Target, UniProt Q553D3: NRFKSVNELYSTELSYLNSLLILRDFYFIPMEVEARVTKLFKSEEINKVFSNLKSILQISTEITHLLEERLSVSPVKIGDIFVKFAPIFKIYVEYVNNFDKVAPQLKAMTENPQSKKFFSEQRNKSRVATDINSLLIMPVQRCPRYELLLREILKHTQEDHVEFKNIKSAYESIKDINKYINDR

Starting minibinder: GSRVKIYVIVMGDSPEKLREFAERVIEEARKLAEKLGGKITVVVTEDGNRLLIVITVEGLTPEEAKEIAERLKELAEELAKKLGLEVYIIVEIEK

A model of the two together, with the target as the first chain:
């Protein structure tokens, strides 16, 4: 039903946000500290691994917050969020286009035993079994997932529902963004 | 009270113009929030040739929230055009 599909959008956004926070707090920030203090990493290497992660994280933070607020009100209205944010999702192009360089960069960095130990220690501290590569792919997968989630919500939204126009517009906008990202 | 969030992505090839854009938009936001008695929070994220600026003002009446949103959107669009920058703006007003 519609409620279930909207809740799936929210729950997967929260899970996505938590994964981005792990990347920031256990990898990006600690790597920047080591770059300053021990010179274990160069800023260039860090930027190549993470790309525009900070912008993506902030956007997911705002979407999560908006979804939480909208889910507390009846009727639940979330389509306008995605219509409004769709142009901003163009920033995902940079992340997606950079992604084929990330695994080779991480491999090159972990040829240094101190770097390999660092990544192992941070993974342990995060208490997440997933390695950094599995976390880093999540933004590549998110916009396609938005399209599928919005399609499911639209399927369960009757044409006379107050949200039909906005959900349909949101779905179409995200679909166009995914085409835009794929063509670049 | 009402809360307004303004999401501004500004892009361009000049770091100096991006900084000028951000400084002037944030300065005006702070002035308007102070005048209206609102509590302002600003988060700036810099990634390459872009800035994401999130301005939150809380403790406003619905009319004040609309006013600050319209003023800041106008300023951001005008300033981006003047500086040759590309800008995307989203306004959310919550009761």
């Amino acid at each position: 039903n519609r409620f279930k599909s909207v809740n799936e959008l929210y729950s997967t956004e929260l899970s996505y946000l938590n994964s981005l926070l792990i990347l920031r707090d256990f990898y990006f920030i600690p790597m920047e500290v080591e770059a300053r203090v021990t010179k274990l990493f160069k800023s260039e290497e860090i930027n190549k691994v993470f790309s525009n992660l900070k912008s993506i994280l902030q956007i997911s933070t705002e979407i999560t917050h908006l979804l939480e607020e909208r889910l507390s009100v009846s009727p639940v209205k979330i389509g306008d969020i995605f219509v409004k944010f769709a142009p901003i999702f163009k920033i995902y192009v940079e992340y997606v286009n950079n992604f084929d360089k990330v695994a080779p960069q991480l491999k090159a960095m972990t040829e240094n035993p101190q770097s390999k130990k660092f990544f192992s220690e941070q993974r342990n501290k995060s208490r997440v079994a997933t390695d950094i590569n599995s976390l880093l792919i999540m933004p590549v997968q998110r916009c396609p997932r938005y399209e599928l989630l919005l399609r499911e919500i639209l399927k369960h939204t009757q044409e006379d529902h107050v949200e039909f126009k906005n959900i349909k517009s949101a779905y179409e906008s995200i679909k166009d963004i995914n085409k835009y990202i794929n063509d670049r | 009270g009402s809360r307004v969030k303004i999401y501004v992505i500004v892009m361009g090839d000049s770091p100096e113009k991006l900084r000028e854009f951000a400084e002037r938009v944030i300065e005006e936001a702070r002035k308007l929030a102070e005048k209206l008695g609102g509590k302002i929070t600003v988060v700036v994220t810099e990634d390459g040739n872009r800035l994401l600026i999130v301005i939150t003002v809380e403790g406003l009446t619905p009319e004040e929230a609309k006013e600050i949103a319209e003023r800041l959107k106008e300023l951001a669009e005008e300033l981006a055009k003047k500086l040759g920058l590309e800008v995307y703006i989203i306004v959310e007003i919550e009761k």

Every structure and binding effect here is computed rather than measured.

Problem: Would the binder with Tyr7Leu and Thr45Trp bind less well than the starting design?

Solution: No, it is predicted to do equally poorly. Neither settles into a reliable position on the target, so there are no contacts to compare. Both changes are dropped.

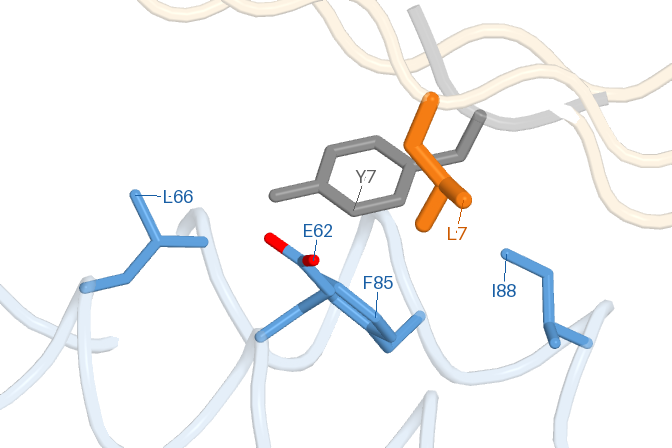
Tyr7Leu (old side chain gray, new orange) is shown with target Glu62, Leu66, Phe85 and Ile88 (blue). Each close-up shows one of several predicted models, with close polar atoms joined by dashes; only those that persist from model to model count as bonds in the text.

Problem: Should we expect Tyr7Leu with Leu52Tyr to alter binding?

Solution: No, predicted binding stays just as poor, and the placement remains uncertain. This mutant nevertheless becomes the best design so far, the base for the next.

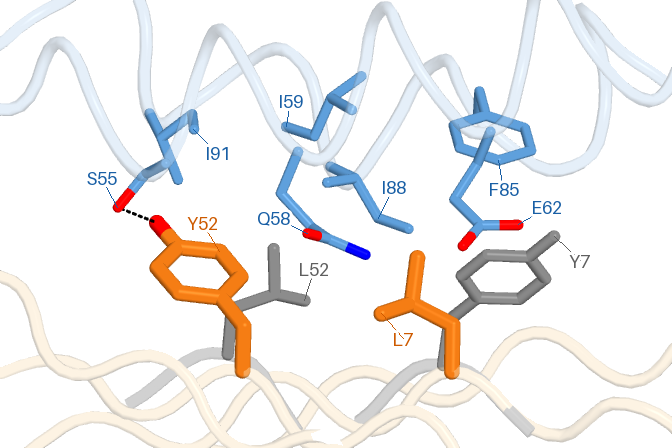
Leu52Tyr and Tyr7Leu with target Ser55, Gln58 and Phe85.

Problem: Tyr52Leu with Ile90Trp: good or bad for binding?

Solution: Good; predicted affinity rises, and both are kept. A defined interface appears, with the restored Leu52 on strand 3 against target Ser55 and Gln58, and Trp90 on strand 4 against target Leu66, Lys84 and Phe85.

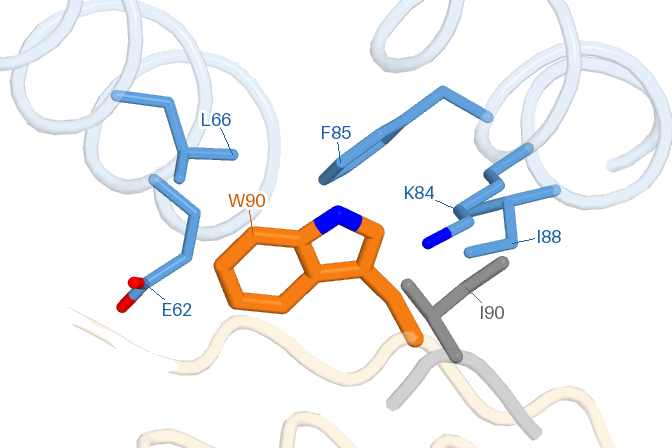
Ile90Trp with target Leu66, Lys84 and Phe85.

Problem: After Trp90Met, does the binder bind more or less avidly?

Solution: Far more avidly, by prediction, and Met90 is kept. It still touches target Lys84 and Phe85 but trades Leu66 for Ile88, while binder Ile9 moves onto target Ile88 and Ile91. A slimmer side chain probably fits this hydrophobic patch better than a bulky ring.

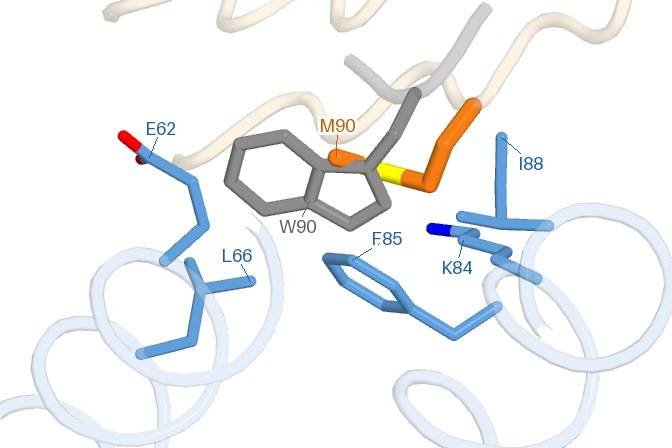
Trp90Met with target Lys84, Phe85 and Ile88.

Problem: Do Arg3Tyr and Met90Ile make this a weaker binder?

Solution: Yes, predicted binding weakens, and both are dropped. Ile90 keeps methionine's partners, but on strand 1 the Arg3 salt bridge to target Glu69 gives way to a hydrogen bond and packing. Losing that charge pair may contribute.

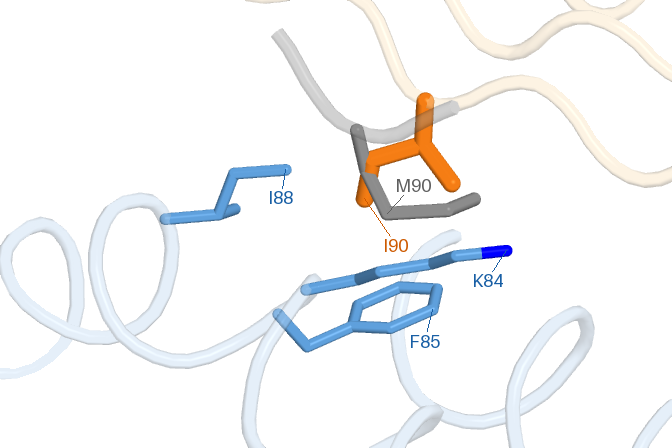
Met90Ile with target Lys84, Phe85 and Ile88.

Problem: Do Ile9Leu and Met90Ile leave binding intact?

Solution: Yes, predicted binding is essentially untouched. Leu9 still meets target Ile88 and Ile91, and position 90 keeps its partners, suggesting that both sites tolerate similar hydrophobic residues. Neither change is adopted.

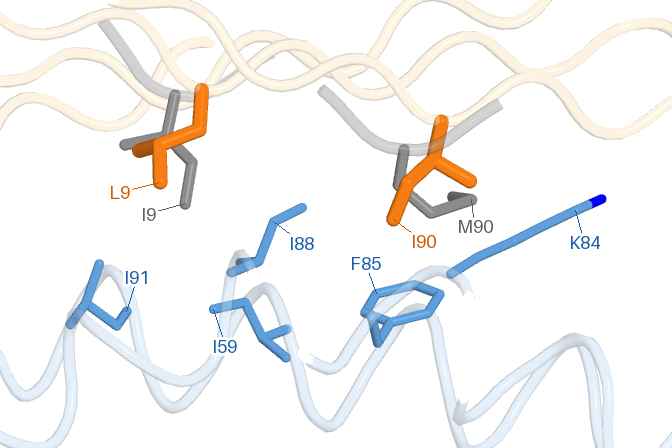
Met90Ile and Ile9Leu with target Phe85, Ile88 and Ile91.

Problem: Would the Leu52Met, Met90Ile mutant bind less well than the best design so far?

Solution: Yes, less well in the prediction, so it is set aside. Both positions keep their partners, leaving the cause unclear, though binder Ile9 loses target Ile91 and binder Val54 loses target Gln58.

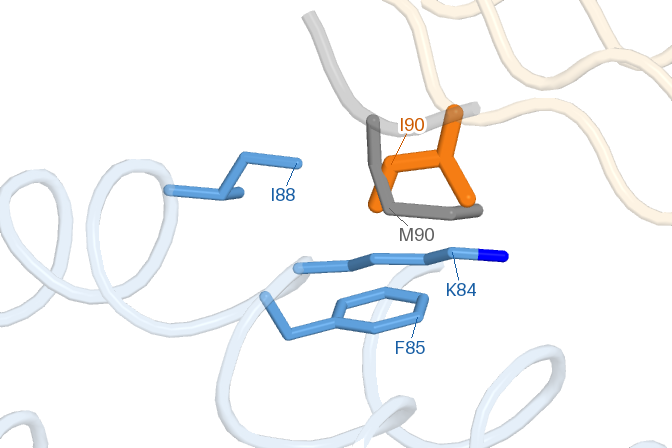
Met90Ile with target Lys84, Phe85 and Ile88.

Problem: Should we expect Tyr88Trp with Met90Ile to preserve binding or alter it?

Solution: Alter it, with a predicted turn for the worse; neither is kept. On strand 4, Tyr88 rests against target Pro87 and Lys90, whereas tryptophan meets target Ile88 instead. The larger ring may sit less comfortably here.

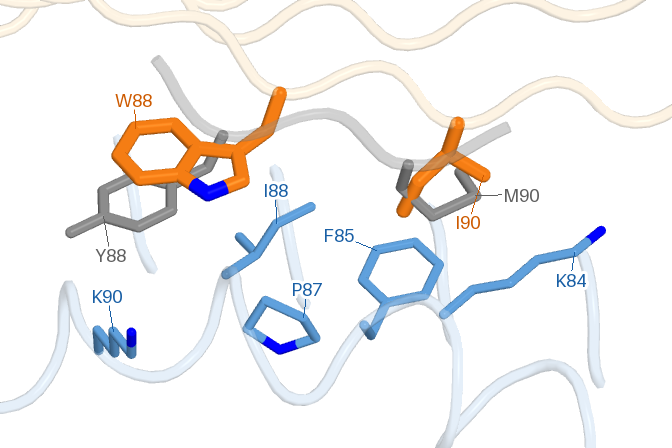
Met90Ile and Tyr88Trp with target Pro87, Ile88 and Lys90.

Problem: Met90Ile with Glu92Asp: good idea or bad?

Solution: Good; computed affinity rises, and both carry forward. On strand 4, Asp92 keeps the salt bridge to target Arg70 and adds one to Lys84, perhaps outweighing its closeness to the target's acidic Glu69 and Asp80. Binder Tyr88 also gains a hydrogen bond to the target Lys84 backbone. Neither change is tested alone, so the credit belongs to the pair.

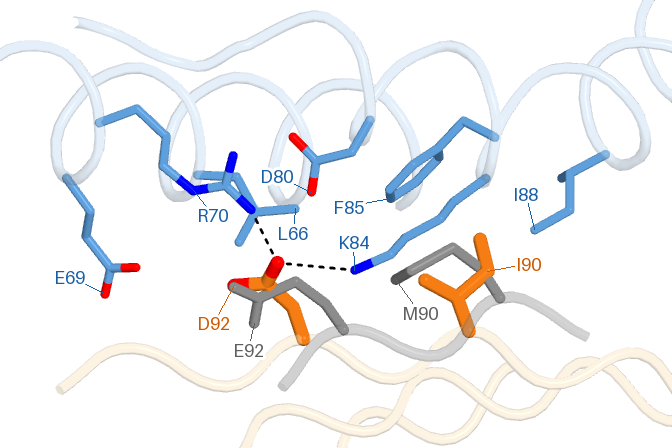
Glu92Asp and Met90Ile with target Arg70, Asp80 and Lys84.

Problem: After Thr56Val and Asp92Glu, is binding tighter or looser?

Solution: Much looser, by prediction, and both are discarded. Binder position 56 makes no lasting contact either way. Glu92 loses the bridges to target Arg70 and Lys84 while staying near Glu69, and binder Arg3 loses its bridge too. Poorer charge pairing is a plausible cause.

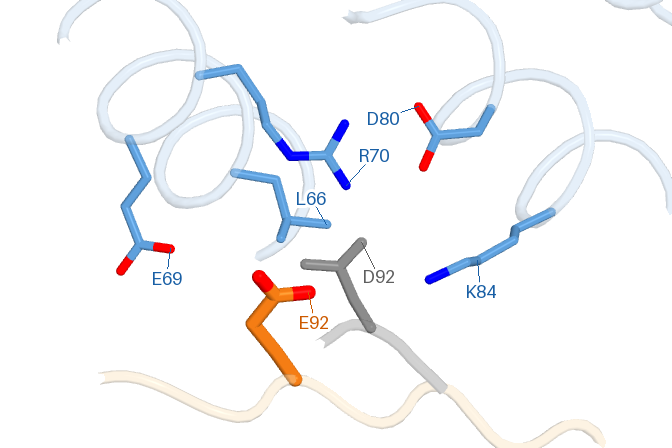
Asp92Glu with target Glu69, Arg70 and Lys84.

Problem: Do Thr45Glu and Asp92Glu weaken the binder?

Solution: Yes, predicted binding is far weaker, and neither stays. On strand 2, Glu45 gains a salt bridge to target Lys54 but gives up threonine's hydrogen bond to target Gln58. The bridges from binder positions 92 and 3 vanish again, and the new one apparently cannot compensate.

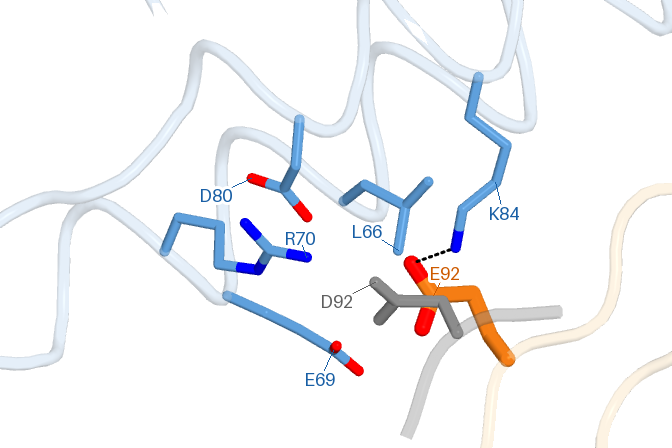
Asp92Glu with target Leu66, Arg70 and Lys84.

Problem: Does Asp92Trp leave binding intact?

Solution: No, it impairs predicted binding and is dropped. Tryptophan lies against target Leu66 and Phe85 but cannot form salt bridges with Arg70 and Lys84. This single change suggests that charge pairing is worth more here than added hydrophobic surface.

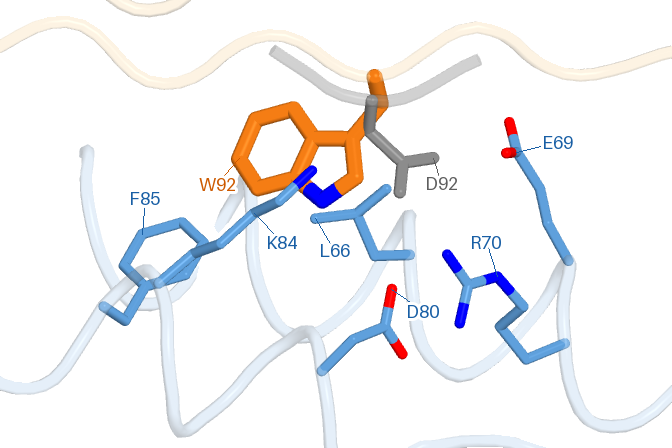
Asp92Trp with target Leu66, Arg70, Lys84 and Phe85.

Problem: Would the Met11Glu, Glu94Arg mutant bind less well than the best design so far?

Solution: No, it is predicted to bind better, and both changes are kept. Binder Glu94 pairs with target Arg70 but sits near the like-charged Glu69; arginine bridges to Glu69 instead. Binder Glu11 only grazes target Ile91. Relief of repulsion may explain the gain, though the two changes are not separated.

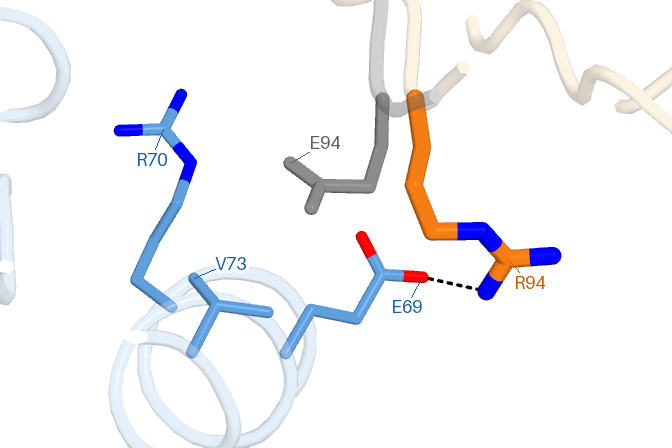
Glu94Arg with target Glu69, Arg70 and Val73.

Problem: Should we expect binding to hold or shift with Lys5Arg, Leu52Phe and Asp92Met?

Solution: Shift; the prediction is far worse, and all are dropped. Arg5 retains the bridge to target Glu62 and Phe52 keeps leucine's partners, but neutral Met92 forfeits the bridges to target Arg70 and Lys84. That loss probably contributes.

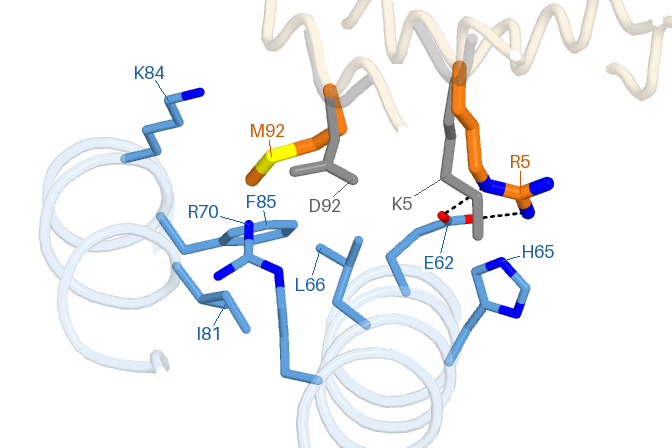
Asp92Met and Lys5Arg with target Glu62, Arg70 and Lys84.

Problem: Ile9Phe, Arg50Asn and Val54Arg: good or bad for binding?

Solution: Bad; predicted binding drops steeply, and none is kept. Beforehand, Ile9 touches target Ile88, Arg50 bridges to target Glu94, and Val54 lies against target Gln58 and Glu62. The mutant cannot be placed reliably, so contacts cannot show which change is responsible.

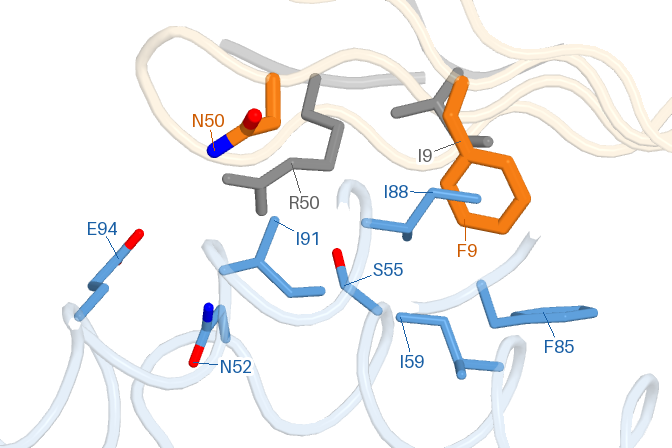
Arg50Asn and Ile9Phe with target Ser55, Ile88 and Glu94.

Problem: After Leu7Ile, Leu52Phe and Asp92Glu, does the binder bind more or less avidly?

Solution: Less avidly, as modelled, so none is adopted. Position 7 leaves target Phe85 for Glu62, and binder Arg50 loses its salt bridge. Phe52 keeps leucine's partners and this time Glu92 holds both bridges, so the cost may lie in those other lost contacts.

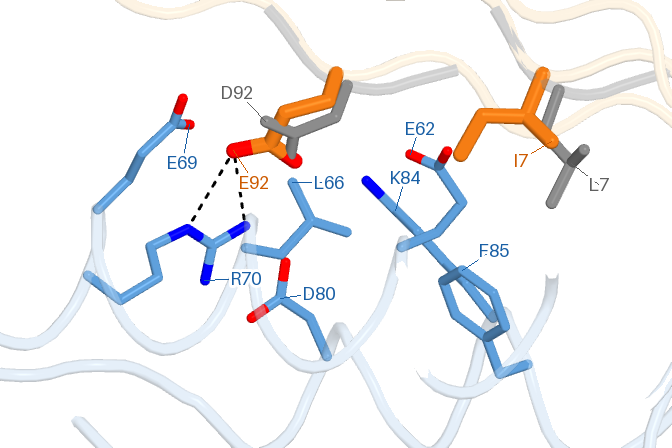
Asp92Glu and Leu7Ile with target Glu62, Arg70, Lys84 and Phe85.

Problem: Do Arg3Asn, Arg50Asn and Val54Asn make this a weaker binder?

Solution: Yes, far weaker in the prediction, and all are discarded. The arginines' bridges to target Glu69 and Glu94 disappear, and Asn54 only brushes target Gln58. The binder shifts, with Leu7 and Ile9 leaving target Phe85 and Ile88. Short, neutral asparagines seem unable to replace the lost charge and packing.

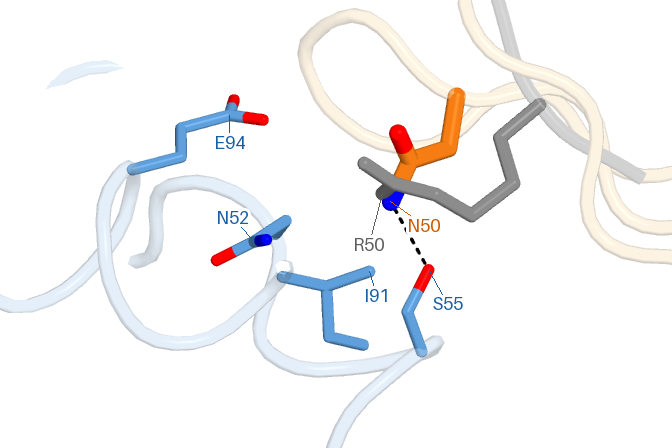
Arg50Asn with target Ser55, Ile91 and Glu94.

The best design overall carries Tyr7Leu, Met11Glu, Glu92Asp and Glu94Arg, with Leu52 and Ile90 back as they began. It has a confidently modelled interface and is predicted to bind far better than the start.

Final sequence: GSRVKILVIVEGDSPEKLREFAERVIEEARKLAEKLGGKITVVVTEDGNRLLIVITVEGLTPEEAKEIAERLKELAEELAKKLGLEVYIIVDIRK

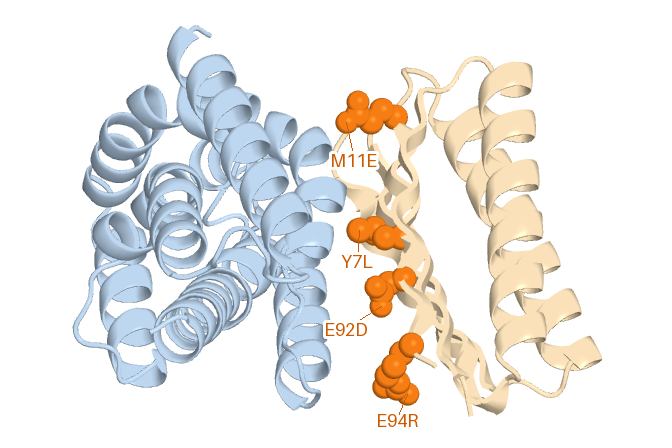
The final complex, with the target pale blue, the binder pale orange and side chains that differ from the start as orange spheres.

Against this target, the predictions favor strands that lay medium-sized aliphatic side chains on its helices: binder Leu7 and Ile90 on target Phe85, Ile9 on target Ile88, and Leu52 and Val54 around target Gln58. Methionine also suits binder position 90, where tryptophan fares far worse. Binder Thr45 and Tyr88 add hydrogen bonds to target Gln58 and the Lys84 backbone.

Around that core, they favor matched charges: binder Asp92 between target Arg70 and Lys84, binder Arg3 and Arg94 at target Glu69, binder Lys5 at target Glu62, and binder Arg50 at target Glu94. They disfavor a bulky neutral residue at binder position 92 and, judging only from combined changes, removing Arg3 or Arg50, making Val54 polar, or enlarging Tyr88.